Q: The target is a DUF1499 domain-containing protein from Alphaproteobacteria: MLNDITTDLTDPPRFVLQRNGPAHFDPAKTAAHRDAYPGLAGGAVLAMPRDEAFRRAVEACEAAGWHIVARDLGAGQIEAVATTRLLRFKDDIAVRLRSAGDGRTQVDMRSRSRVGRSDLGTNARRIRRFLSQLTG

The starting design is a 64-residue minibinder: MFENLNEEDRAEYESVKRDGRRVRQWIKEAQSEEERRFFQRALRKLMRLFRRFVRRIKRKRGLA

Folding the sequences together gives this model.
């Protein structure tokens, strides 16, 4: 049962301000996650400096209709909440941006459902869609 | 009845189906009576929203 999905299983983004569950990704879920979503690893790389990538990611969060709870340029982290259309269930999102050298930025994400034990692919689909839009 | 829905109505119909699958799954997965009742209430709300949607579609098509 997976409802907490990340592009970086080695160093998963943490939730710093959101108190709706553990800040740390549960390492007991790593094997199941890797088996279910092998293609999600690696996030995205943007051909721009981190500060510019950060602005673009904030804009992408807003375009996605998410409520931004926190943005921390110094740490390279954005935390947001996505709300489902009809039942208004909330999912927590972290977007992490780190310099990757040569004027490039590594973007990683974590998306976690607040309710329900199985997300039926919702969080992974959200991450793929967001990263595709960010790099397009 | 759900053929030829416009874009907005199609999106709402698909959202009802998607939320129904998730909530029914969560009812099955519940590990306490409180958790199960929470999702059962959510399912009842979804069914109210669906009935309202159906009434709206019938009205648009001249059905009683």
């Amino acid at each position: 049962m997976l409802n907490d999905i990340t592009t970086d299983l080695t160093d998963p983004p943490r939730f710093v301000l959101q108190r709706n569950g553990p800040a740390h990704f549960d390492p007991a879920k790593t094997a199941a996650h890797r088996d279910a979503y092998p293609g999600l690893a690696g996030g995205a790389v943007l051909a721009m400096p981190r500060d510019e990538a950060f602005r673009r990611a904030v804009e992408a969060c807003e375009a996605a209709g998410w409520h931004i709870v926190a943005r921390d340029l110094g740490a390279g982290q954005i935390e947001a909440v996505a709300t489902t259309r009809l039942l208004r269930f909330k999912d927590d999102i972290a977007v992490r941006l780190r310099s990757a050298g040569d004027g490039r930025t590594q973007v990683d994400m974590r998306s976690r459902s607040r309710v329900g034990r199985s997300d039926l692919g919702t969080n992974a689909r959200r991450i793929r869609r967001f990263l595709s839009q960010l790099t397009g | 009845m759900f053929e030829n829905l416009n874009e907005e109505d199609r999106a709402e119909y698909e959202s009802v189906k998607r939320d129904g699958r998730r909530v029914r799954q969560w009812i099955k997965e519940a590990q306490s009576e409180e958790e199960r009742r929470f999702f059962q209430r959510a399912l009842r709300k979804l069914m109210r929203l669906f009935r309202r949607f159906v009434r709206r579609i019938k009205r648009k098509r001249g059905l009683a």

How does it sit?

A: Every structure and effect here is predicted; none rests on measurement. Two binder helices lie against two target loops. Binder S15, V16, D19, K45, L46 and L49 gather around target L86 and L87, while binder W26, F38 and F39 cover target F89 and V115. Binder E29, Q31 and E35 surround target R117.

Q: Would you expect the first trial, W26S, to destabilise the complex?

A: No, the complex is likely stabilised, and W26S is kept. The tryptophan, in the first helix, lay against target F89, V115 and G116 and hydrogen-bonded to the S118 backbone; serine only grazes G116. However, binder R22 leaves target L120 to form a salt bridge with D91 and a hydrogen bond with S113, and binder F39 reaches target F89. Removing the bulky ring may let its neighbours settle.

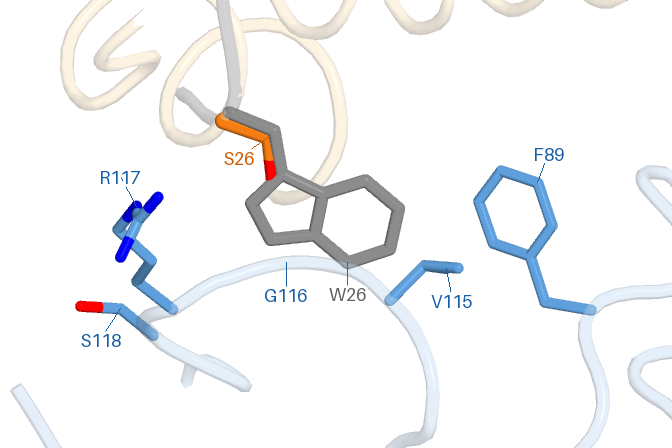
W26S beside target F89 and V115 to S118, with the old side chain gray, the new one orange and target residues blue. Only one of the repeated predictions is pictured each time, with dashes for its possible hydrogen bonds; only those that persist from model to model count as bonds in the text.

Q: Would you call E29R a stronger or weaker binder than the best design so far?

A: Much weaker, by prediction. The glutamate, late in the first helix, hydrogen-bonds to target S118 and lies against M1 and R117. Arginine retains only the M1 contact. It probably suffers both from losing those bonds and from bringing positive charge near target R117.

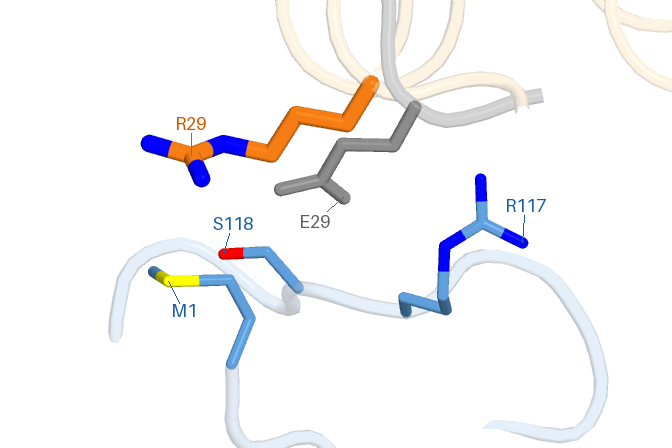
E29R with target M1, R117 and S118.

Q: What is the expected binding outcome of Q31W?

A: Probably greatly diminished binding. The glutamine, in the loop between the helices, rests against target R117 and hydrogen-bonds to it. The tryptophan variant cannot be placed reliably on the target, so its contacts are unknown. The large, rigid ring may not fit there.

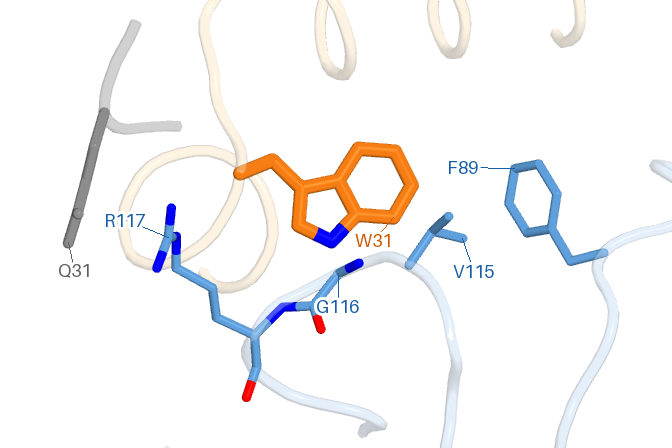
Q31W laid onto the earlier design's pose, with target F89, V115, G116 and R117.

Q: Would E35P/L49E bind better or worse than the best design so far?

A: Far worse, in the prediction. In the second helix, E35 loses its salt bridge to target R117 and L49 its hold on target L86, and neither replacement finds a lasting partner. Proline can disrupt a helix, and glutamate is a poor match for leucine, but this trial cannot divide the blame.

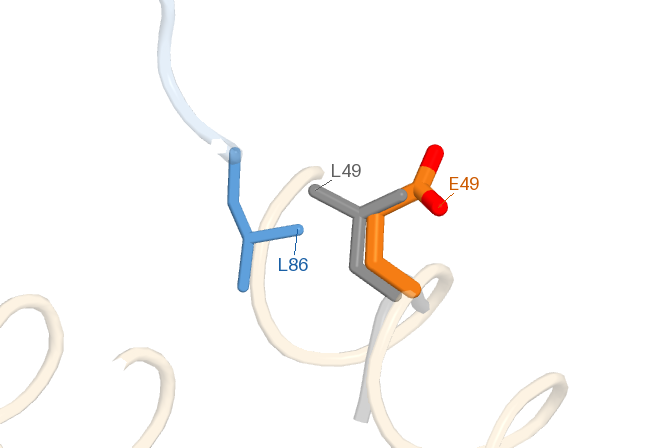
L49E with target L86.

Q: Does F39L/K45I reduce binding?

A: Yes, it is predicted to. Binder F39, in the second helix, spans target F89, V115 and G116, whereas leucine just brushes V115. Further along that helix, isoleucine touches target L87 as lysine did. The lost ring is the likelier cause, though the mutations come together.

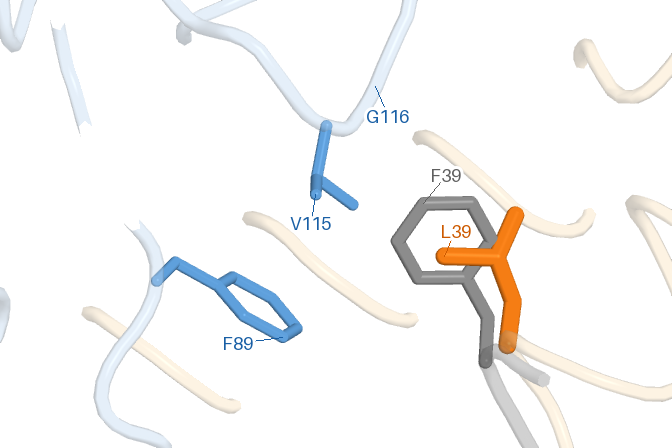
F39L with target F89, V115 and G116.

Q: Would you expect A11S/E12Y to destabilise the complex?

A: No, it is likely stabilised, and both mutations join W26S. Early in the first helix, alanine hardly reached target R85, while serine hydrogen-bonds to it. Glutamate touched target L86, while tyrosine lies against both R85 and L86. Binder A42 also meets target F89. An added hydrogen bond and a broader nonpolar surface could each help, and neither can be credited alone.

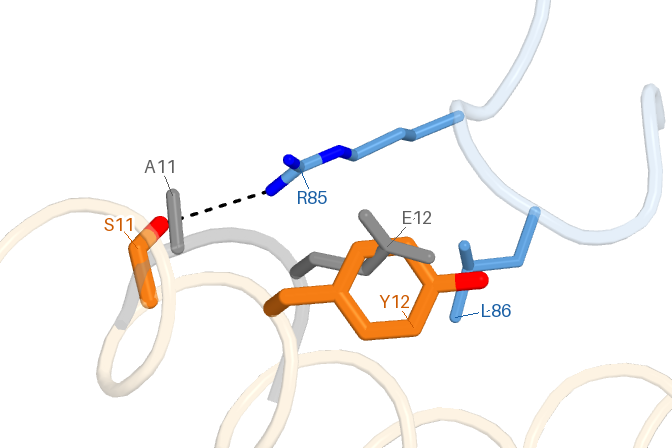
E12Y and A11S with target R85 and L86.

Q: Would you call the Q31R variant a stronger or weaker binder?

A: Neither; predicted binding is comparable, so Q31 stays. Arginine still lies along target R117, but the hydrogen bond gives way to a close approach of like charges. The contacts do not explain why this costs so little. Given the tryptophan result, the position may need a flexible side chain more than that particular bond.

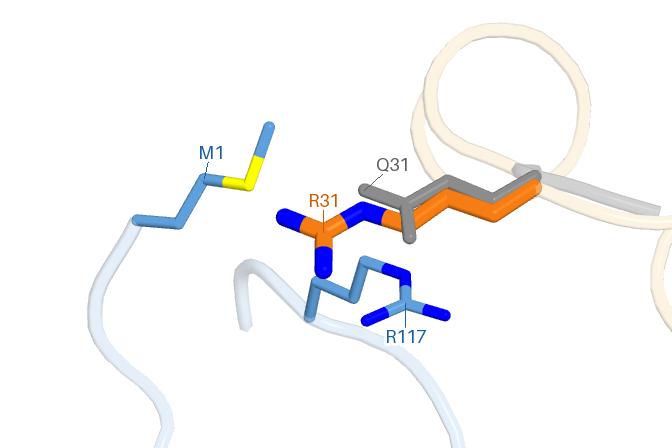
Q31R with target M1 and R117.

Q: What is the expected binding outcome of S26H?

A: Probably sharply diminished binding. Serine skims target G116 and S118, whereas histidine presses against G116. Binder D19 and V23 gain contacts with target L87, but binder F38 loses target V115 and binder A42 loses target F89. Both histidine and tryptophan fare worse than serine, suggesting that a ring here crowds the interface.

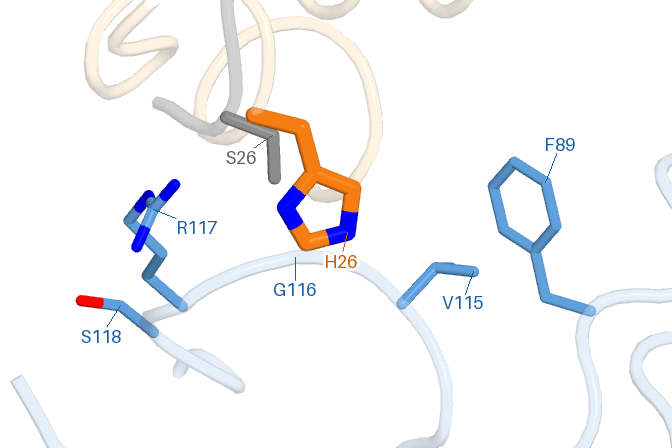
S26H with target F89 and V115 to S118.

Q: Would F39V bind better or worse than the best design so far?

A: Worse, as modelled. Like leucine, valine gives up target F89 and G116 and scarcely reaches V115. New hydrogen bonds from binder D19 and R22 to the target backbone do not make up for it. This mutation comes alone, which strengthens the inference that the patch needs phenylalanine's reach and broad face.

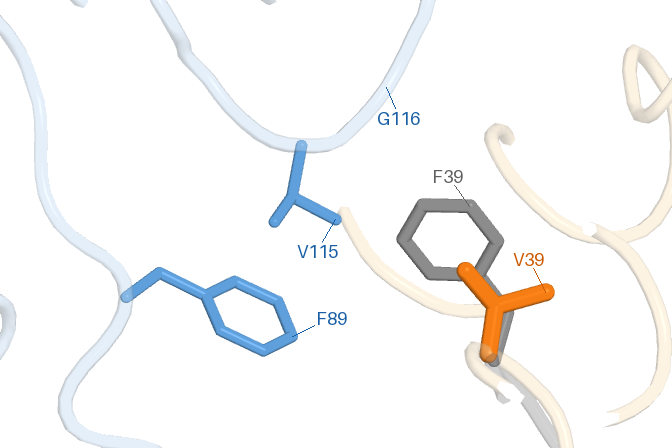
F39V with target F89, V115 and G116.

Q: Does Y12F reduce binding?

A: No, predicted binding holds, and without a gain Y12 stays. Phenylalanine covers target R85 and L86 just as tyrosine does. The hydroxyl therefore seems dispensable, and whatever this position contributes probably comes from the ring.

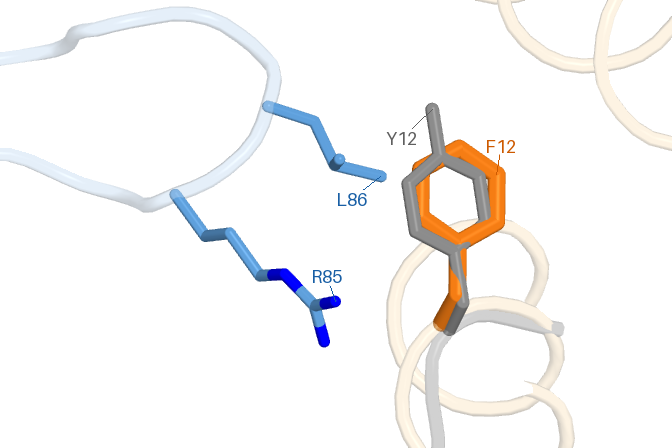
Y12F with target R85 and L86.

Q: Would you expect D19L to destabilise the complex?

A: Yes, it is likely strongly destabilised. The aspartate, midway along the first helix, touches target L87. Leucine touches both L86 and L87, but the binder shifts on the target. Binder R22 loses its hydrogen bond to target S113 and approaches the like-charged R125, and binder S15 leaves target L86. The extra nonpolar contact apparently comes at the expense of the wider fit.

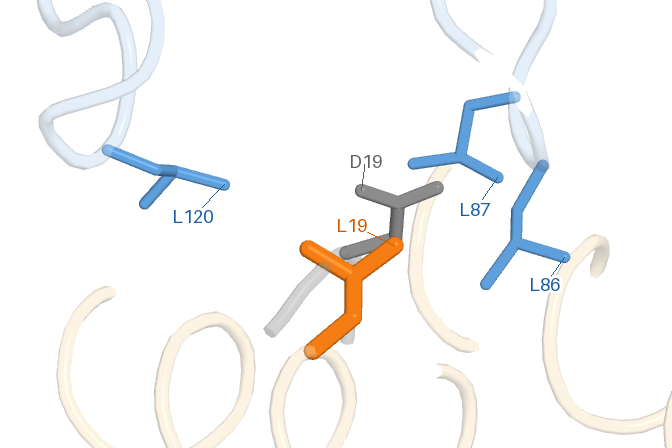
D19L with target L86, L87 and L120.

Q: Would E35Q make a stronger or weaker binder?

A: Weaker, by prediction. Glutamine is about the size of glutamate but neutral; it loses the salt bridge to target R117 and makes no persistent contact in its place. That points to the charge itself, and suggests that losing it also contributed to the E35P/L49E result.

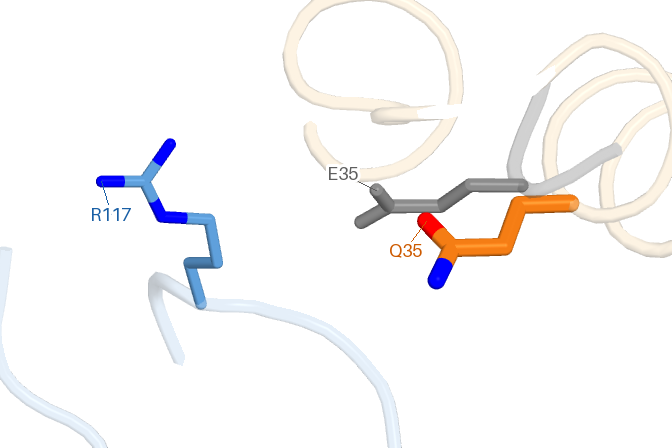
E35Q with target R117.

Q: What is the expected binding outcome of D19E?

A: Probably improved binding, and D19E is carried forward. Aspartate only rested against target L87. Glutamate, one carbon longer, hydrogen-bonds to target T84 and the backbone of R85, L86 and L87, and also lies against L86. Binder S15 and R18 gain contact with target R85 and R125, respectively. The extra length seems to bring the carboxylate to the loop's backbone, which leucine's side chain cannot hydrogen-bond to.

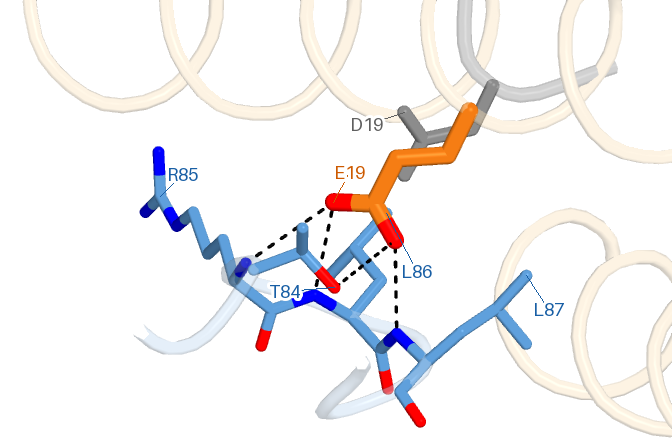
D19E with target T84, R85, L86 and L87.

Q: Would R21L bind better or worse than the best design so far?

A: About the same, in the prediction, so R21 stays. Arginine and leucine alike make only glancing contact with target L120. This first-helix position seems too peripheral for the switch from charged to nonpolar to matter.

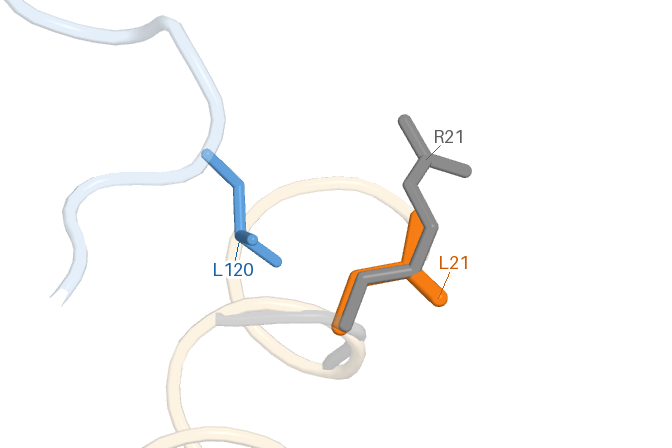
R21L with target L120.

Q: Does R18K/V23W reduce binding?

A: Yes, predicted binding falls. In the first helix, lysine remains near the like-charged target R125 but no longer lies against it as arginine did. Valine touched target L87, and tryptophan extends to F89 and V115 as well. However, binder E19 loses its hydrogen bond to target T84, and binder R22 its salt bridge to target D91. The larger ring may disturb these bonds, though neither mutation is isolated.

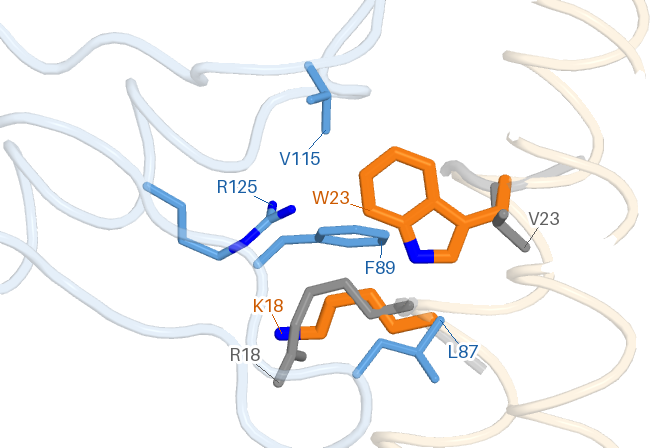
V23W and R18K with target L87, F89, V115 and R125.

Q: Would you expect A42Q to destabilise the complex?

A: No, stability likely stays the same, and A42 is retained. In the second helix, alanine touches target L87, whereas glutamine touches F89, and binder F38 loses target V115. The gains and losses may simply cancel.

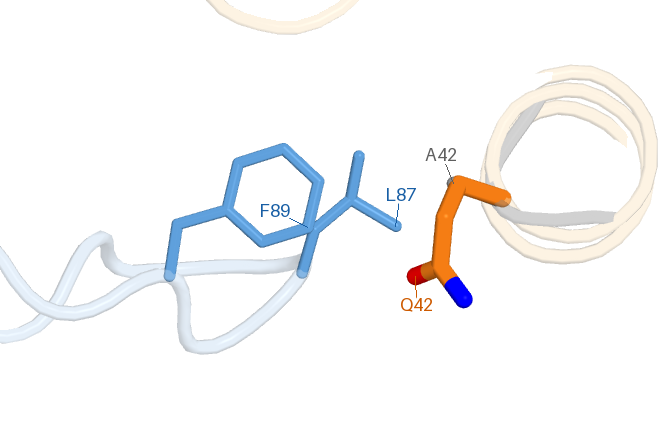
A42Q with target L87 and F89.

Q: Which design is best overall?

A: The one carrying A11S/E12Y/D19E/W26S. Its interface is predicted with confidence, and it is expected to bind far better than the start: MFENLNEEDRSYYESVKREGRRVRQSIKEAQSEEERRFFQRALRKLMRLFRRFVRRIKRKRGLA

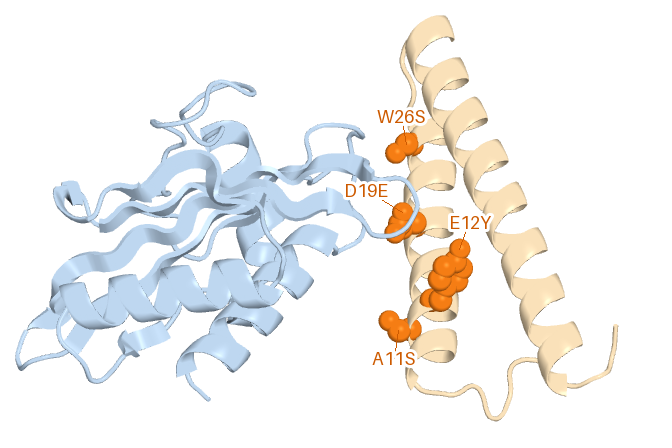
The whole final complex, with the target pale blue, the binder pale orange and side chains that differ from the start as orange spheres.

Q: What does this target want from a binder?

A: Along the target's T84 to L87 stretch, the predictions favor a glutamate at binder position 19, long enough to hydrogen-bond to the backbone. They also favor serine at 11 paired with an aromatic ring at 12, either tyrosine or phenylalanine. Binder V16, V23, L46 and L49 provide nonpolar cover for target L86 and L87, though none is varied alone.

Around target F89, V115 and G116, they favor phenylalanine at binder 39 and a small residue at 26, which seems to let binder R22 reach target D91 and S113. Near target R117 and S118, they favor glutamates at binder 29 and 35 and a flexible side chain at 31. Binder positions 21 and 42 tolerate the replacements tried.

The predictions argue against rings at 26, tryptophan at 31, leucine at 19, a smaller side chain at 39, and reversing the charge at 29 or removing it at 35. Added bulk at 23 is also suspect. Extra contact seems to help only when it leaves the surrounding fit intact.